Engineer: The target is a bacterial cyclase/dehydrase: MQIFTKIHIPFPRALVYATYRDKLLDLIPYLPNVRNIEVKSRSEQNGRVYIVNEWHGGGEIPAAARALLSEAMLSWTDRAVWNDQEFSTNWRIETHAFTEAVHCSGRNLFQAEAEGTVIVSEGELHIDSHQIHGVPGFVAHLIGGVVEDFLSHKIEPNLVQLGEGVQHYLEQHPPAG

The starting minibinder is: MSLDEELDEILAGFSEDSKELLKFIFNPAPIDKKDFVEQLKILVESDDDEKKARALRILKKKVKRGLDAFIEYQKKNQ

Computed backbone of the complex, before any changes:
Amino acid sequence: MQIFTKIHIPFPRALVYATYRDKLLDLIPYLPNVRNIEVKSRSEQNGRVYIVNEWHGGGEIPAAARALLSEAMLSWTDRAVWNDQEFSTNWRIETHAFTEAVHCSGRNLFQAEAEGTVIVSEGELHIDSHQIHGVPGFVAHLIGGVVEDFLSHKIEPNLVQLGEGVQHYLEQHPPAG
Amino acid sequence: MSLDEELDEILAGFSEDSKELLKFIFNPAPIDKKDFVEQLKILVESDDDEKKARALRILKKKVKRGLDAFIEYQKKNQ
Repeated sequence: MQIFTKIHIPFPRALVYATYRDKLLDLIPYLPNVRNIEVKSRSEQNGRVYIVNEWHGGGEIPAAARALLSEAMLSWTDRAVWNDQEFSTNWRIETHAFTEAVHCSGRNLFQAEAEGTVIVSEGELHIDSHQIHGVPGFVAHLIGGVVEDFLSHKIEPNLVQLGEGVQHYLEQHPPAG
Repeated sequence: MSLDEELDEILAGFSEDSKELLKFIFNPAPIDKKDFVEQLKILVESDDDEKKARALRILKKKVKRGLDAFIEYQKKNQ
């Protein structure tokens, strides 16, 4: 499955890029689907910033229904490499449930325009049903389809929400003011 | 035997993540629960690959419809 989003933010590229990368925890109030984010590690080398974040989603799920799910079903690890020369990030998602079966990765590119910044996100989601263990093969195919359907409804809206969250943050925390 | 008990019997021995996911879909989804259990039993118990492939296609379609309906419900209640 292909992932594609494009969002315009009426702020300079350097500011949008830095906010997205460095102010992620401050964005949480603007991300109703996200319960929490933890920075697991951060390092810098040769104009690259390597960030590992742990995300806790399911904020959009009613609490009674969410209680039926383990935290592993509701959380994931995001491993990202930020390239400051290109204004881009390459990211990889590692789910905490069905970990070996879920392959999700992509790239965000921050493009400067006369009236702000465009964030283009491109990626791929693939579910390898052969890596769904502990069930009969035909059941593994069912589970793989369910996981793909569920994730396909979440990835692009979350990317859009995150870009819009950057805009909302900057509107309420204007630079140079 | 209730459908919940029948489902638990079918799921016996499955991995915990798989049980959790299937139960989550079964409970909130607006689907024909009797038919869901019958088709899932075919996937688990049948020796006929053509019957299993048909049951899989039916189940995927039902789950997608149920998940789409659940998502629409959440949007209306935000």

Analyst: Every structure and every effect on binding discussed here is a computational prediction, with nothing measured.

Engineer: How does the first trial, L43Y in the binder's third helix, turn out?

Analyst: Predicted binding is much weaker. Binder Leu43 rests against the target's Phe138, Val139 and Leu142, a hydrophobic patch on one helix. With tyrosine, the binder cannot be placed reliably, so its new contacts are unknown. The larger ring may not fit there.

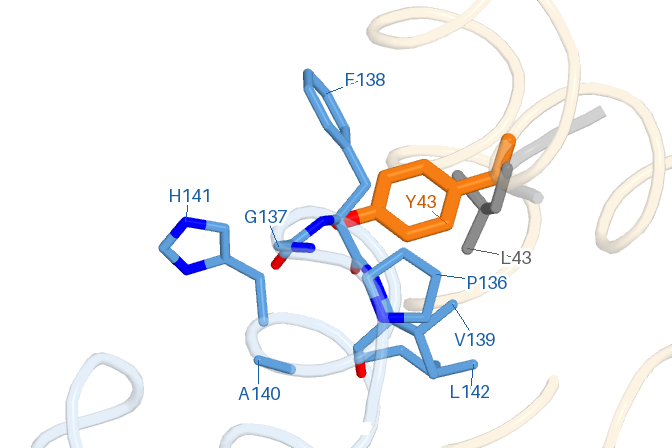
L43Y overlaid on the earlier design's pose, with the old side chain gray, the new one orange and target residues, including Phe138, Val139 and Leu142, blue. Here and below, any dashes link polar atoms that lie close in one sampled model; the discussion ignores those that don't recur across predictions.

Engineer: What about L43F at the same position?

Analyst: It also underperforms badly in silico, again without a trustworthy binding arrangement. Phenylalanine lacks tyrosine's hydroxyl, so polarity alone cannot explain both results. The likelier problem is the bulk and flat shape of an aromatic ring. Leu43 stays.

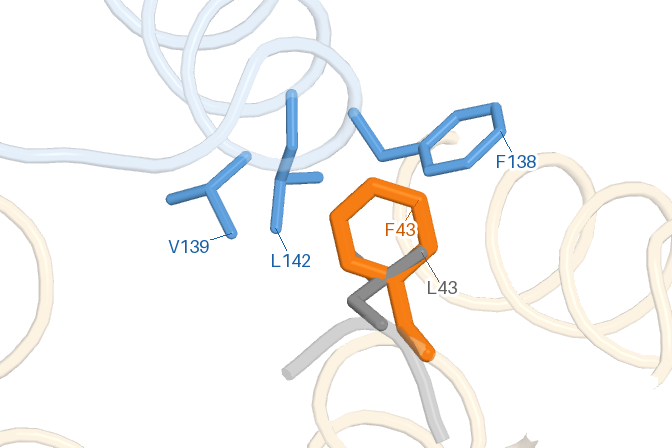
L43F beside target Phe138, Val139 and Leu142.

Engineer: And L40F, one turn earlier in that helix?

Analyst: That edit is predicted to impair binding. Binder Leu40 only grazes target Leu142, whereas phenylalanine lies against both Val139 and Leu142. The added contact brings no benefit and does not explain the decline. The starting design remains the parent sequence.

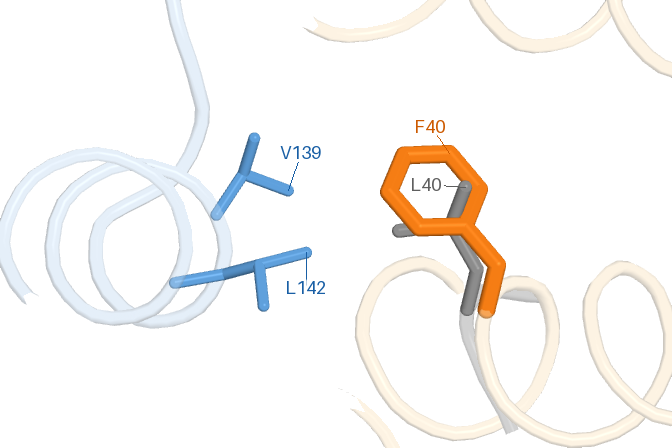
L40F with target Val139 and Leu142.

Engineer: What does L67I do in the fourth helix?

Analyst: It outperforms the parent sequence in silico and is carried forward. Binder Leu67 meets target Asp149 and Phe150; isoleucine keeps both and also reaches Val146. Farther along, binder Gln74 gains contact with target Ile61. Moving the side chain's branch closer to the backbone may improve the fit without adding bulk.

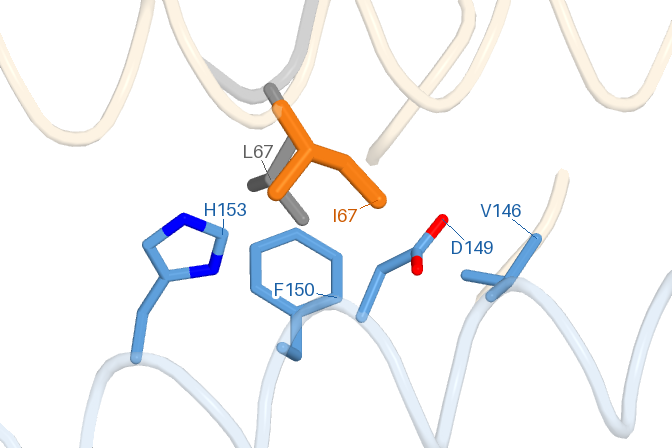
L67I among target Val146, Asp149, Phe150 and His153.

Engineer: How does D17V, in the second helix, compare with that new parent sequence?

Analyst: Predicted affinity decreases sharply. Binder Asp17 sits against Ala97 and Phe98 in a target loop, and the valine variant yields no dependable complex. Although those neighbors are nonpolar, the position may need a polar side chain, or may tolerate branching near the backbone poorly.

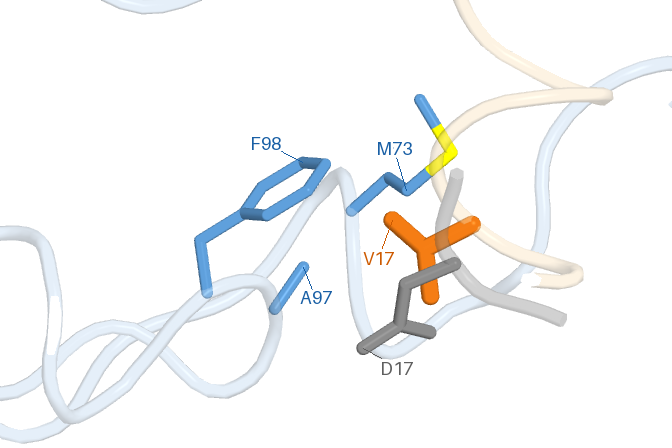
D17V near target Met73, Ala97 and Phe98.

Engineer: What happens with L59I in the fourth helix?

Analyst: This variant is expected to be a much weaker binder. Either side chain touches target Leu142, but binder Phe24 loses its contact with target Leu68. The altered branching may shift how the binder's helices sit. The same substitution that helps at position 67 is rejected here.

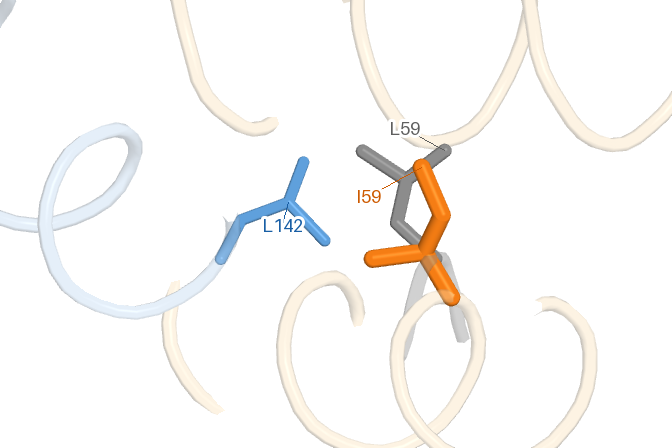
L59I next to target Leu142.

Engineer: And V63T, a turn farther along?

Analyst: Predicted binding is much stronger, and Thr63 joins Ile67 in the parent sequence. Valine and threonine both lie against target Val146, so the contacts do not account for the gain. Threonine has nearly the same shape but replaces a methyl group with a hydroxyl, which might suit a partly exposed position.

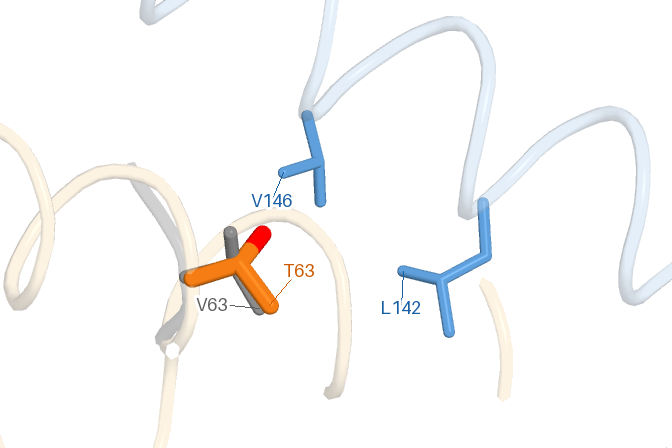
V63T beside target Leu142 and Val146.

Engineer: What comes of L21V in the second helix?

Analyst: It underperforms by a wide margin in silico. Binder Leu21 contacts target Phe98, Val146 and Phe150; valine picks up Met73 and Ile143 but gives up Phe150. Binder Phe24 also loses target Leu68, while binder Gln74 trades its contact with target Ile61 for a hydrogen bond to the Glu60 backbone. The shorter side chain seems to make the binder settle differently, and Leu21 is retained.

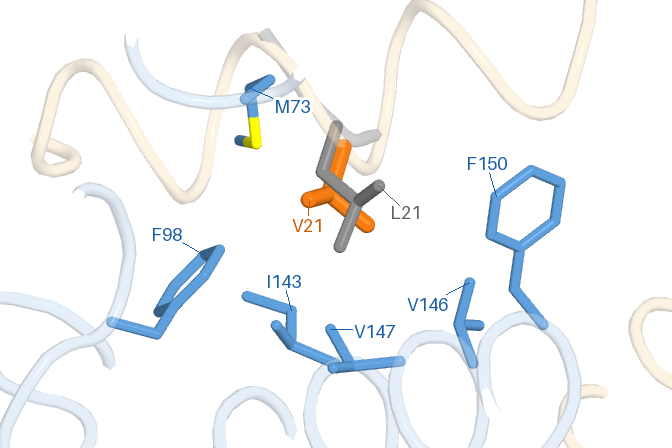
L21V among target Met73, Phe98, Ile143, Val146 and Phe150.

Engineer: How does P28I+K60Q fare, spanning the second and fourth helices?

Analyst: Predicted affinity increases, and both edits enter the parent sequence. Binder Pro28 has no consistent contact with the target, while isoleucine reaches target Ala65. At binder position 60, lysine and glutamine alike only brush target His141 and Leu142. The new hydrophobic contact and the removal of a helical proline are plausible contributors, but neither edit is tested alone.

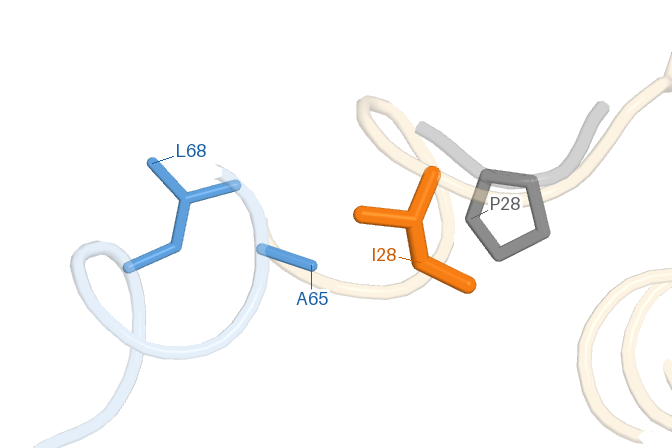
P28I with target Ala65 and Leu68.

Engineer: What about L21I+D68T, in the same two helices?

Analyst: Predicted binding is essentially unchanged, so the pair is not adopted. Isoleucine preserves the contacts binder Leu21 now makes with target Phe98, Ile143, Val146 and Phe150. Binder Asp68 hydrogen bonds to target His153, which threonine scarcely reaches. Isoleucine may supply the volume that valine lacks, though the two edits could also offset each other.

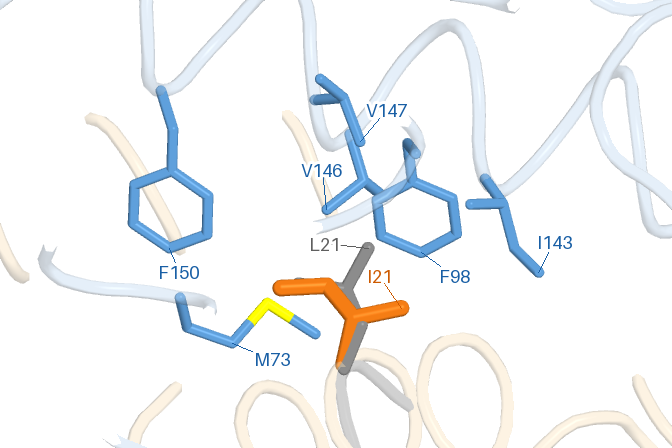
L21I surrounded by target Phe98, Ile143, Val146 and Phe150.

Engineer: And L21N+F24N, both in the second helix?

Analyst: Together they are predicted to impair binding severely. Binder Leu21 covers the hydrophobic patch just described, and binder Phe24 spans target Ala65, Leu68, Leu69 and Phe150. With asparagines, no credible placement emerges. Small polar amides are probably poor partners for this oily surface, although their separate effects are unknown.

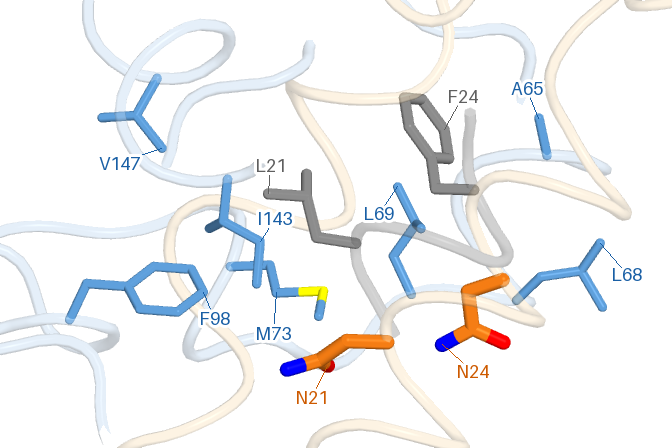
L21N+F24N facing target Ala65, Leu68, Leu69, Phe98 and Ile143.

Engineer: What is the result of L22Y+Y73F, in the second and fourth helices?

Analyst: Predicted affinity decreases steeply. Binder Leu22 touches target Ile143, and tyrosine adds Leu142; either ring at binder position 73 meets target Pro62. However, binder Phe14 loses target Pro136, and binder Ser15 loses its hydrogen bonds to the backbone of target His133 and Gly134. The bulkier residue 22 may pry these loops apart, but a role for Y73F cannot be excluded.

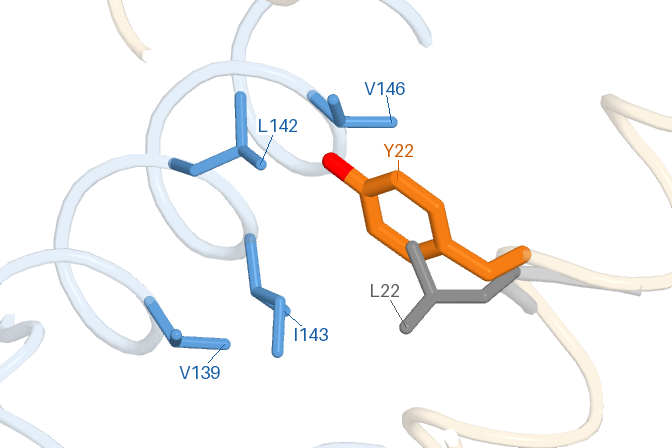
L22Y near target Val139, Leu142, Ile143 and Val146.

Engineer: How does L40F behave in the current parent sequence?

Analyst: It performs about equally in silico and is not kept. As before, phenylalanine turns a glancing touch on target Leu142 into contact with Val139 and Leu142, but now binder Leu21 loses target Phe150. The edit's effect appears to depend on the surrounding sequence, and in neither trial does it help.

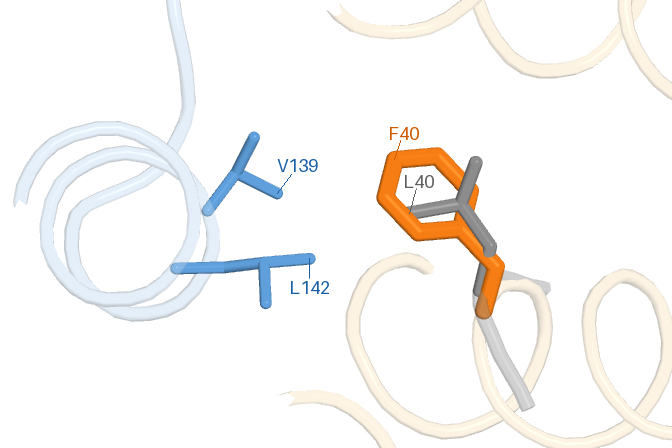
L40F alongside target Val139 and Leu142.

Engineer: What does F14Y do in the loop before the second helix?

Analyst: The variant is expected to be a weaker binder. Binder Phe14 nestles against target Val135, Pro136 and Val139. Tyrosine loses Val139, and binder Leu21 again parts from target Phe150. Since only a hydroxyl is added, this nonpolar patch probably accommodates the plain ring better.

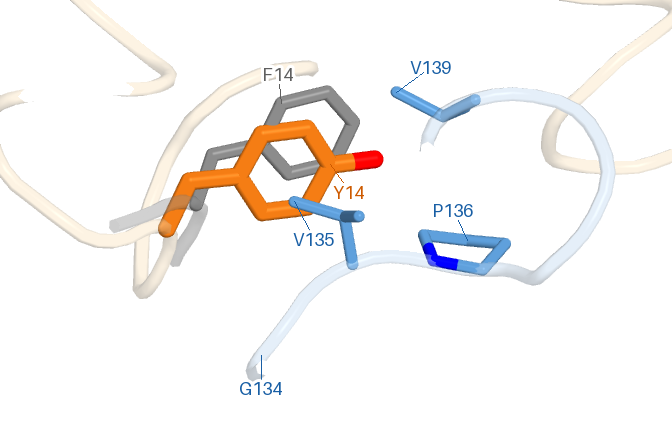
F14Y with target Gly134, Val135, Pro136 and Val139.

Engineer: And D17E+I28F, at opposite ends of the second helix?

Analyst: Predicted affinity holds roughly steady, leaving the parent sequence as it is. Glutamate gives up target Ala97 but keeps Phe98 and hydrogen bonds to its backbone. Phenylalanine extends from target Ala65 to Ala64 and Leu68. Binder Asn27 gains target Leu68 as binder Phe24 loses it, and binder Gln78 hydrogen bonds to target Asn33. Retaining an acid at position 17 may be why this pair is tolerated where D17V is not.

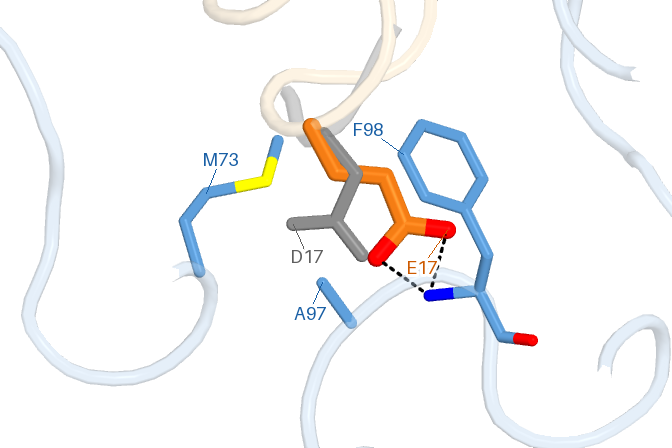
D17E beside target Met73, Ala97 and Phe98.

Engineer: What about Q74V, late in the fourth helix?

Analyst: There is little change in predicted binding, and Gln74 stays. The glutamine contacts target Glu60 and Ile61 and hydrogen bonds to Lys154. Valine keeps only Glu60, and binder Tyr73 loses target Pro62. These peripheral interactions apparently contribute little, perhaps because water competes for the exposed polar groups.

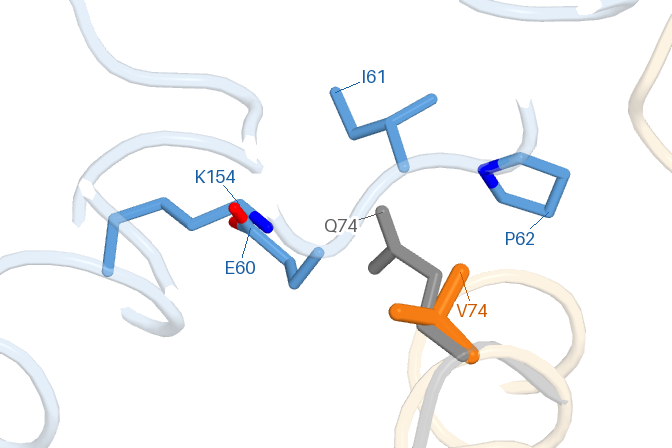
Q74V near target Glu60, Ile61, Pro62 and Lys154.

Engineer: How does I25R+F70P turn out, in the second and fourth helices?

Analyst: Predicted binding is far weaker. Binder Ile25 lies against target Val146 and Phe150; arginine keeps Val146 and forms a salt bridge with Asp149, but loses Phe150. Binder Phe70 contacts target Ala65 and Phe150, whereas proline makes no lasting contact and may distort the helix. Binder Leu21 and Phe24 also lose target Phe150, and binder Ser15 loses its bond to target His133. Binder Asp17 and Leu22 gain target Met73 and Leu142, respectively. Uncovering Phe150 plausibly outweighs the gains, though neither edit can be blamed alone.

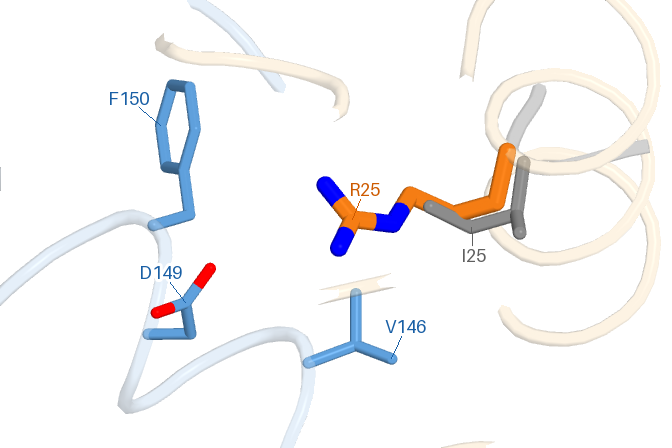
I25R with target Val146, Asp149 and Phe150.

Engineer: Which design is best overall?

Analyst: The one carrying P28I+K60Q+V63T+L67I, which has a confidently modelled interface and is expected to be a much stronger binder than the starting design: MSLDEELDEILAGFSEDSKELLKFIFNIAPIDKKDFVEQLKILVESDDDEKKARALRILQKKTKRGIDAFIEYQKKNQ

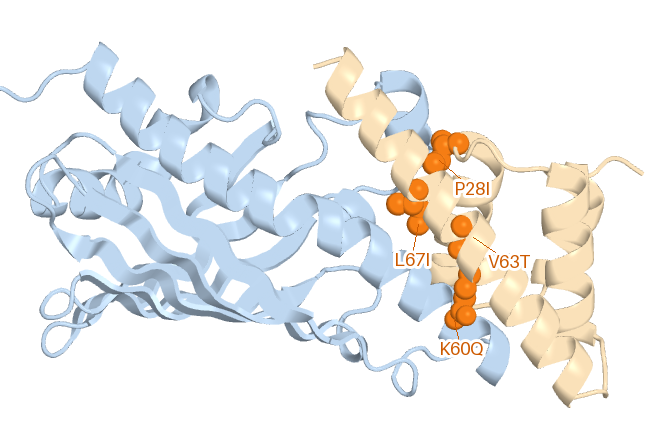
The final complex, with the target pale blue, the binder pale orange and the side chains changed by P28I+K60Q+V63T+L67I as orange spheres.

Engineer: What does this target want from a binder?

Analyst: The predictions favor closely fitted hydrophobic side chains along the target helix from Phe138 to Phe150. That means leucine at binder positions 43 and 59, isoleucine at 67, and leucine or possibly isoleucine at 21. Binder Phe24, Ile25 and Phe70 help cover target Phe150, while position 63 prefers the more polar threonine to valine.

Around that core, they favor binder Phe14 and Ser15 against the target loop from His133 to Pro136, and an acidic residue at binder position 17 beside target Phe98. Binder Ile28 and Gln60 are supported as a pair, and position 74 appears more forgiving.

They argue against aromatic rings at binder position 43, tyrosine at 14, valine at 17 or 21, and isoleucine at 59. Paired edits also cast doubt on polar replacements at 21, 24 and 25, tyrosine at 22 and proline at 70. Extra contact alone, as with phenylalanine at 40, does not ensure stronger predicted binding.